The target is Immunity protein 63 domain-containing protein.

Target sequence: MSKETAFEAVSRLYQEFMKLPFPPRLAGADRAGFDLVMLDSDTAAWVFIWIKNGGELEAQGRSGLLRCLARLDRVIPALSEADDPEYWHRLHEMARLVADS

Starting binder sequence: MSEEKREELRELLRELVKEKAPEAPEEEKEEAVEEILAFITKLFEEKPNITLDEFRKALYEFLKGLTIDFGHYLPNFLALVAAFLF

All structures and binding outcomes here are computed predictions, not measurements.

## Step 1: P75I

The binder's Pro75, in helix 4, rests against the target's Phe22, Val37 and Asp40. What does P75I do to binding?

Prediction: It severely impairs binding.

No reliable bound arrangement emerges for the variant, so there are no new contacts to inspect. Proline's compact ring and constrained backbone may both matter here. The starting sequence remains the working design.

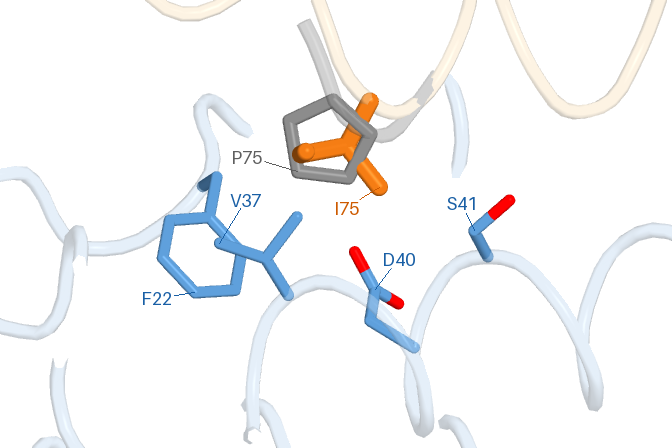
P75I, with the old side chain in gray, the new one in orange, and the target's Phe22, Val37, Asp40 and Ser41 in blue. These views use one predicted model apiece and draw its polar contacts as dashes; the text goes by what most predictions agree on, which may be fewer bonds.

## Step 2: A83I

Further along binder helix 4, Ala83 touches the target's Phe48 and hydrogen-bonds through its backbone to the target's Lys52. Would A83I disrupt binding?

Prediction: Yes, binding is badly disrupted.

The variant cannot be placed on the target with confidence. Alanine probably fills a space too shallow for a branched side chain, and it stays.

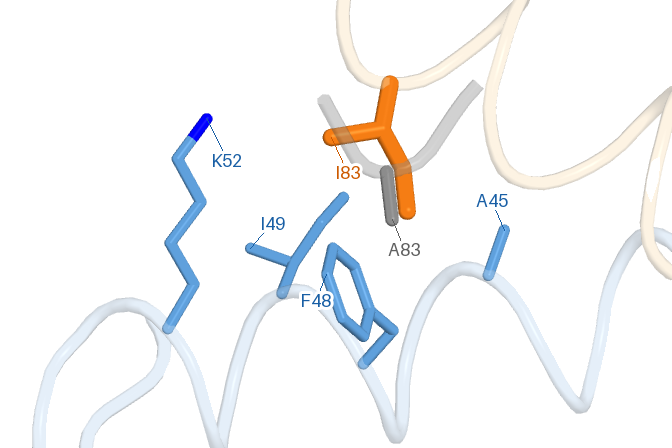
A83I beside the target's Ala45, Phe48, Ile49 and Lys52.

## Step 3: L80I

Leu80, also in binder helix 4, lies against the target's Tyr14, Met18 and Phe48. Is the L80I variant the better binder?

Prediction: No, the two are comparable.

Isoleucine keeps only the Met18 contact, and the binder's Asn76 loses its hydrogen bond to the backbone of the target's Leu20. This patch seems to tolerate looser packing, but the substitution is not carried forward.

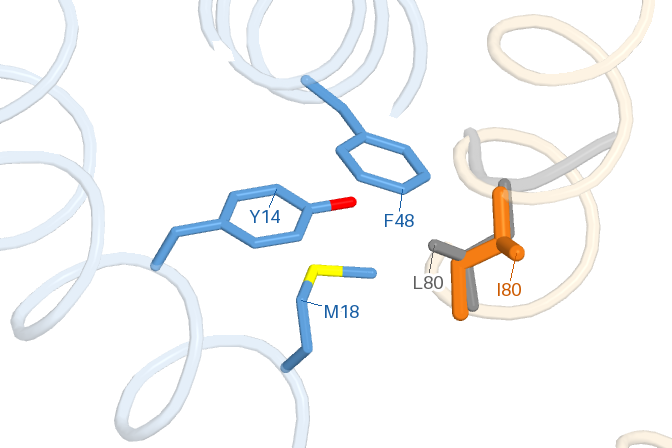
L80I with the target's Tyr14, Met18 and Phe48.

## Step 4: A79L

Ala79 in binder helix 4 sits against Ser41, Ala44 and Ala45 on a target helix. Is A79L likely to make the binder stickier?

Prediction: No, it is likely less sticky.

The modelled complex is too uncertain to read. Small side chains let helices approach closely, so leucine may wedge these two apart. The working design keeps alanine.

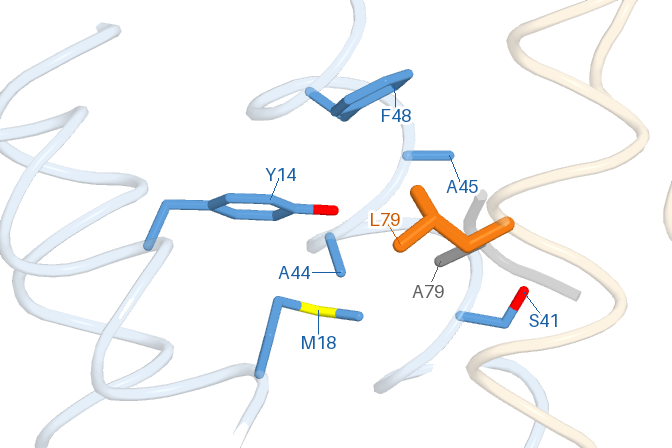
A79L among target residues including Ser41, Ala44, Ala45 and Phe48.

## Step 5: P75L

This substitution puts leucine in place of the binder proline that meets the target's Phe22, Val37 and Asp40. Does P75L push affinity up or down?

Prediction: Down, by a wide margin.

As with isoleucine, no dependable binding geometry appears. Two differently branched hydrophobic residues have now fared poorly, which suggests that proline's shape or rigidity is what counts. Pro75 stays.

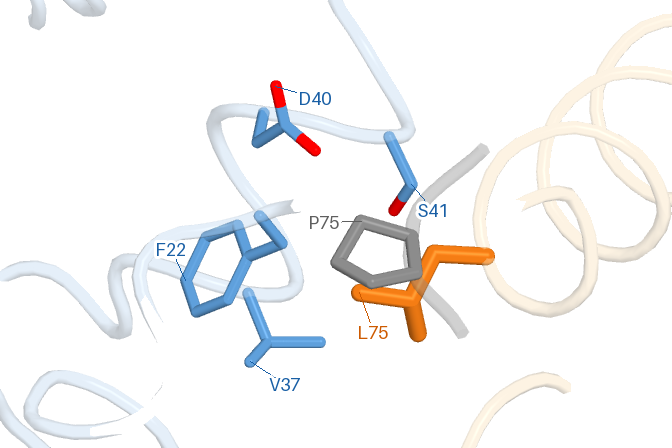
P75L next to the target's Phe22, Val37, Asp40 and Ser41.

## Step 6: L52K

In helix 3, the binder's Leu52 nestles against the target's Ala45 and Trp46. Should we expect L52K to boost binding?

Prediction: No, expect a steep decline.

Where this variant would sit is unclear. A plausible cause is the cost of pulling lysine's charge out of water and onto a largely nonpolar patch. Leucine is retained.

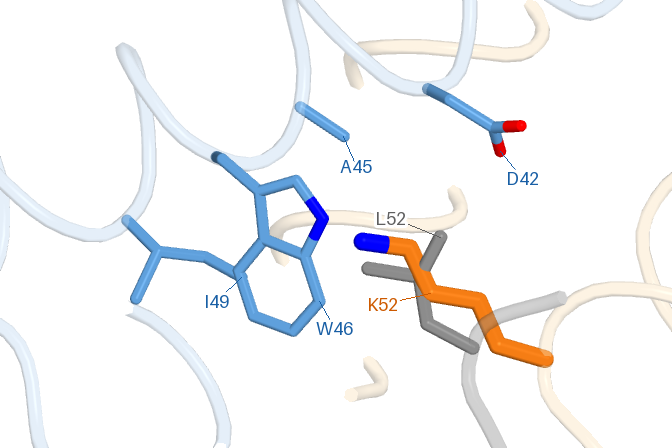
L52K near the target's Asp42, Ala45, Trp46 and Ile49.

## Step 7: F84W

Phe84, in binder helix 4, meets the target only through a hydrogen bond from its backbone to the target's Lys52. What effect does F84W have on binding?

Prediction: It leaves binding essentially unchanged.

Tryptophan makes the same bond. A backbone contact presumably cares little which aromatic ring is attached. The working design keeps phenylalanine.

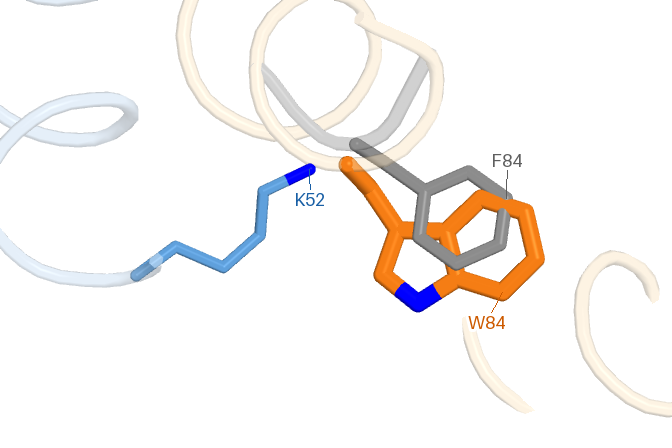
F84W and the target's Lys52.

## Step 8: R56W

Arg56 in binder helix 3 lies along the target's Met38, Ser41 and Asp42, forming a salt bridge with the aspartate. Would R56W disrupt binding?

Prediction: Yes, binding is weakened.

There is no trustworthy model of this complex. Tryptophan cannot form the salt bridge, and its broad, rigid ring may not fit where a flexible chain does; this step cannot separate those effects. The substitution is dropped.

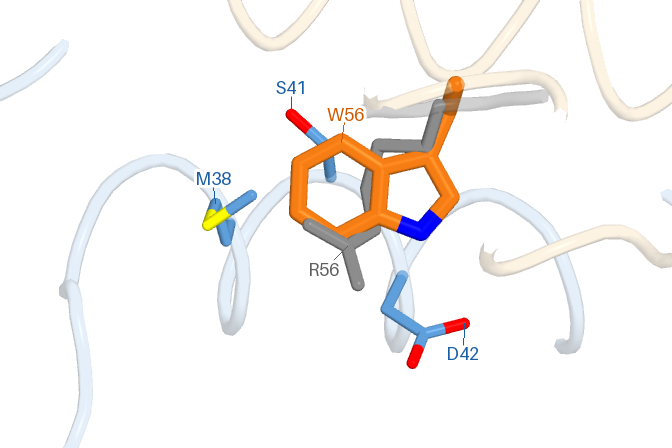
R56W alongside the target's Met38, Ser41 and Asp42.

## Step 9: N76R

Asn76 in binder helix 4 touches the target's Met18 and hydrogen-bonds to the target backbone at Met18 and Leu20. Does N76R make the better binder?

Prediction: No, it comes out about level.

Arginine touches the target's Phe17, Met18 and Tyr87, hydrogen-bonds to Tyr87 and the backbones of Phe17 and Leu20, and forms a salt bridge with Asp40. Meanwhile, the binder's Leu80 loses contact with the target's Tyr14. The cost of immobilizing and dehydrating a long, charged side chain may cancel the gains. Asparagine stays.

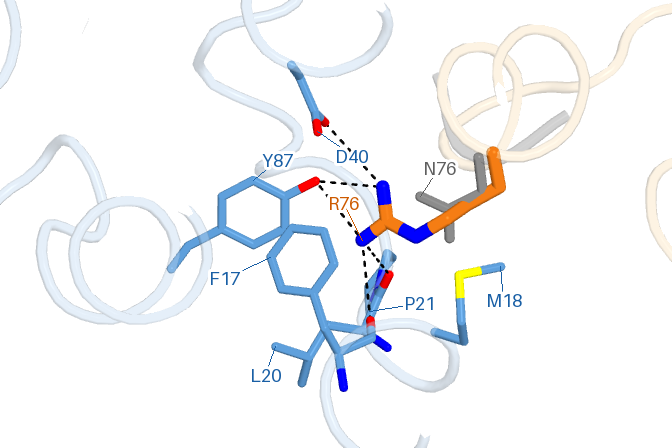
N76R with the target's Phe17, Met18, Leu20, Pro21, Asp40 and Tyr87.

## Step 10: H72Q

His72 sits in a binder loop, touching the target's Pro21 and Pro24 and sharing a backbone-to-backbone hydrogen bond with its Phe22. Is H72Q likely to make the binder stickier?

Prediction: Yes, likely stickier.

Glutamine keeps those contacts, settles against Phe22 and adds a second hydrogen bond to that residue's backbone. Its flexible amide seems well suited to a target loop, where backbone groups are often free to take a partner. H72Q joins the working design.

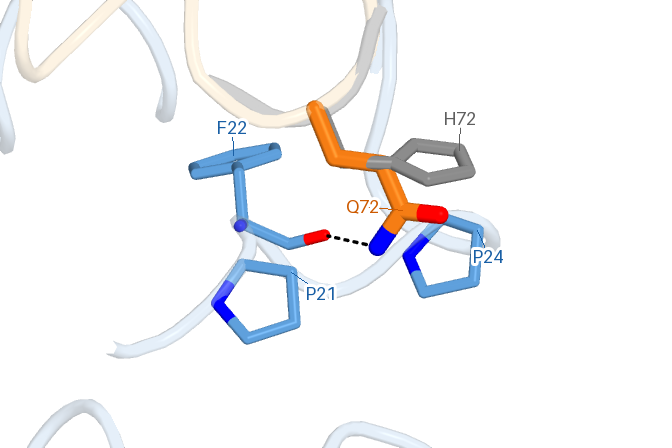
H72Q beside the target's Pro21, Phe22 and Pro24.

## Step 11: R56Y

In the updated working design, Arg56 touches the target's Met38 and Asp42, with its salt bridge intact. Which way does R56Y move affinity?

Prediction: Sharply down.

The variant has no convincing placement on the target. Together with the tryptophan result, this hints that bulky aromatic rings fit poorly here. Tyrosine is set aside.

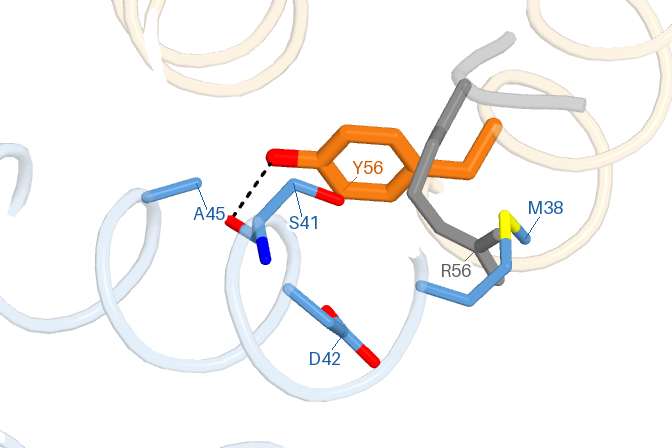
R56Y near the target's Met38, Ser41, Asp42 and Ala45.

## Step 12: A79R

The binder's Ala79 offers just a methyl group to the target's Ser41, Ala44 and Ala45. Should we expect a boost from A79R?

Prediction: No, expect a large drop.

The bound structure is again uncertain. Both leucine and arginine lose to alanine, pointing to a shortage of room, and burying a charge could add to the penalty. Ala79 remains.

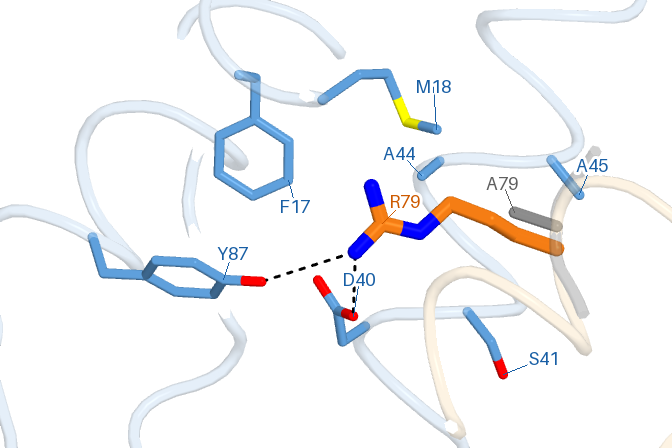
A79R among target residues including Asp40, Ser41, Ala44 and Ala45.

## Step 13: L78T

Leu78 in binder helix 4 touches the target only at Ser41. How does L78T affect binding?

Prediction: It greatly impairs binding.

No well-defined complex results, and that modest contact hardly explains so large a loss. Threonine is smaller, more polar and less comfortable in helices, so it may unsettle the binder's own structure. Leucine is kept.

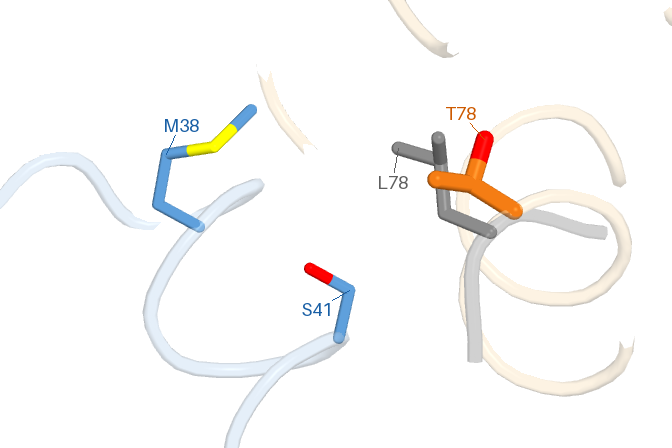
L78T with the target's Met38 and Ser41.

## Step 14: D53E

Asp53 in binder helix 3 sits close to another negative charge, the target's Asp42. Would D53E disrupt binding?

Prediction: No, it greatly enhances binding.

Glutamate is still near Asp42, but it also forms a salt bridge with the target's Arg67. One extra methylene group apparently lets the same charge reach a favorable partner. The working design now carries D53E as well as H72Q.

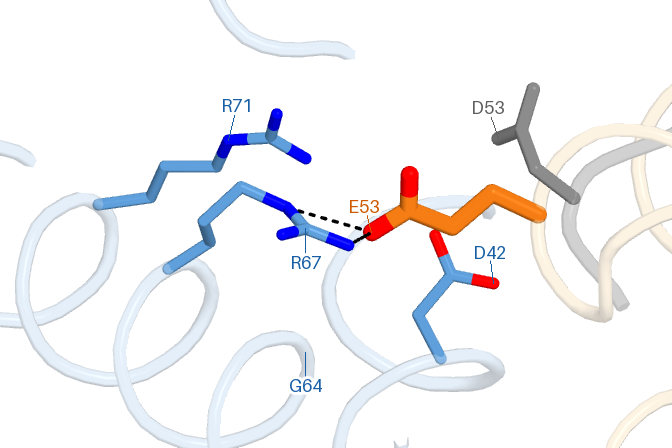
D53E alongside the target's Asp42, Gly64, Arg67 and Arg71.

## Step 15: E53N

The binder's Glu53 pairs with the target's Arg67 while sitting near the like-charged Asp42. Is the neutral E53N variant the better binder?

Prediction: No, it is far worse.

Asparagine hydrogen-bonds to Asp42 but gives up the salt bridge. The binder's Arg56 and Tyr60 also lose their packing against the target's Asp42 and Val37, respectively. Reaching Arg67 appears to be worth more than relieving the repulsion, and glutamate stays.

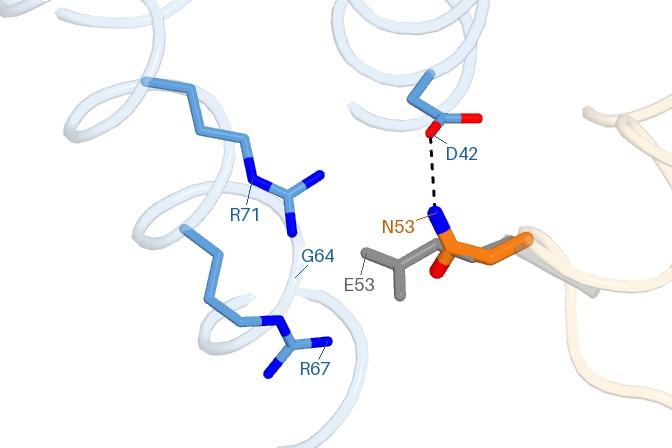
E53N near the target's Asp42, Gly64, Arg67 and Arg71.

## Step 16: R56I

The working design's Arg56 contacts the target's Met38, Ser41 and Asp42, and still forms a salt bridge with the last. Is R56I likely to make the binder stickier?

Prediction: Yes, it likely holds on more tightly.

Isoleucine touches the same residues without the salt bridge, while the binder's Glu53 gains one with the target's Arg71. A compact aliphatic side chain may fit where the aromatic rings could not, and removing arginine may free Glu53 to engage the target more fully. R56I is carried forward.

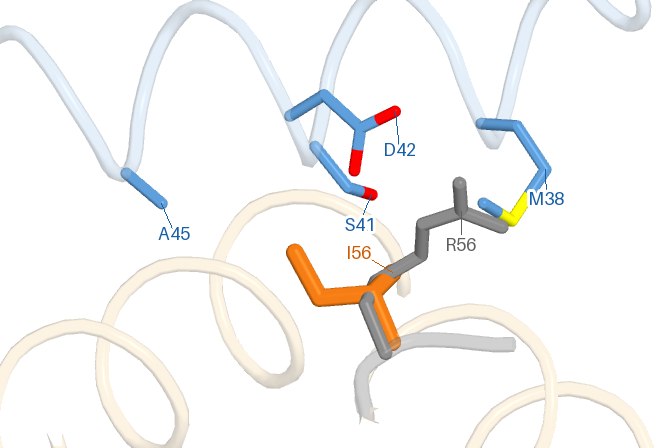
R56I beside the target's Met38, Ser41, Asp42 and Ala45.

## Step 17: N76D

The binder's Asn76 now touches the target's Met18 and hydrogen-bonds to its backbone. Does N76D send affinity up or down?

Prediction: Neither direction, it seems.

Aspartate stays against Met18 but loses the hydrogen bond. With neutral, positive and negative residues all faring similarly, that bond probably contributes little overall. The working design is unchanged.

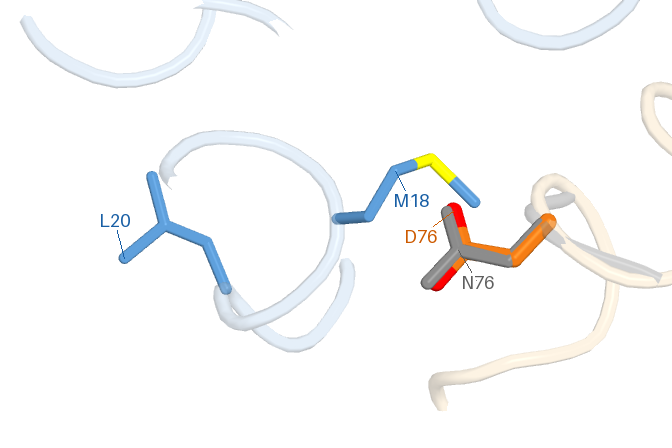
N76D with the target's Met18 and Leu20.

## Step 18: L78Y

The binder's Leu78 still leans on the target's Ser41. Should we expect L78Y to strengthen binding?

Prediction: No, expect a major decline.

Tyrosine reaches the target's Val37 as well as Ser41, but the binder's Tyr60 loses Val37 and its Ala79 loses Ser41. The larger ring seems to gain its contact at its neighbors' expense. Given the threonine result too, this position probably needs leucine's intermediate size and nonpolar character. Leucine stays.

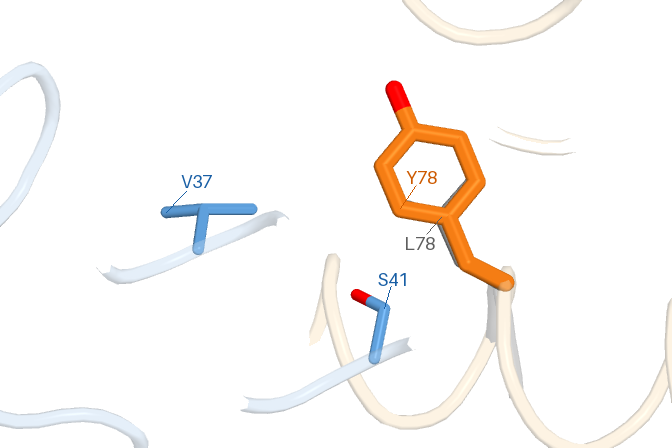
L78Y next to the target's Val37 and Ser41.

## The resulting design

The best design of the series combines D53E, R56I and H72Q, and is predicted to bind far better than the starting sequence.

Final binder sequence: MSEEKREELRELLRELVKEKAPEAPEEEKEEAVEEILAFITKLFEEKPNITLEEFIKALYEFLKGLTIDFGQYLPNFLALVAAFLF

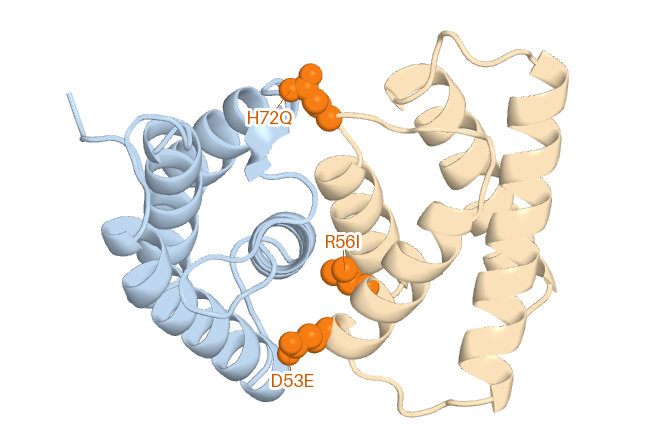
The whole final complex, with the target in pale blue, the binder in pale orange, and the substituted Glu53, Ile56 and Gln72 as orange spheres.

## What this target wants

The predictions favor a close fit between binder helices 3 and 4 and the target's helical surface from Val37 to Phe48. In binder helix 4, that means proline at 75, leucine at 78, and alanine at 79 and 83. Every larger residue tried at these positions lowers predicted binding, as does threonine at 78.

In binder helix 3, they favor nonpolar leucine over lysine at 52, facing the target's Ala45 and Trp46. Position 53 does best with glutamate, an acid long enough to reach the target's Arg67 and Arg71. At 56, isoleucine beats arginine, at least alongside Glu53, and large aromatic rings are best avoided. The binder's Lys57, Tyr60 and Tyr73 also touch the target, but their preferences are untested.

In the binder loop, the predictions favor glutamine at 72, whose amide can hydrogen-bond to the target backbone at Phe22. Binder positions 76, 80 and 84 tolerate the substitutions tried, without gaining from them. Overall, the modelled interface rewards polar side chains that reach a specific partner while leaving the snug packing between helices undisturbed.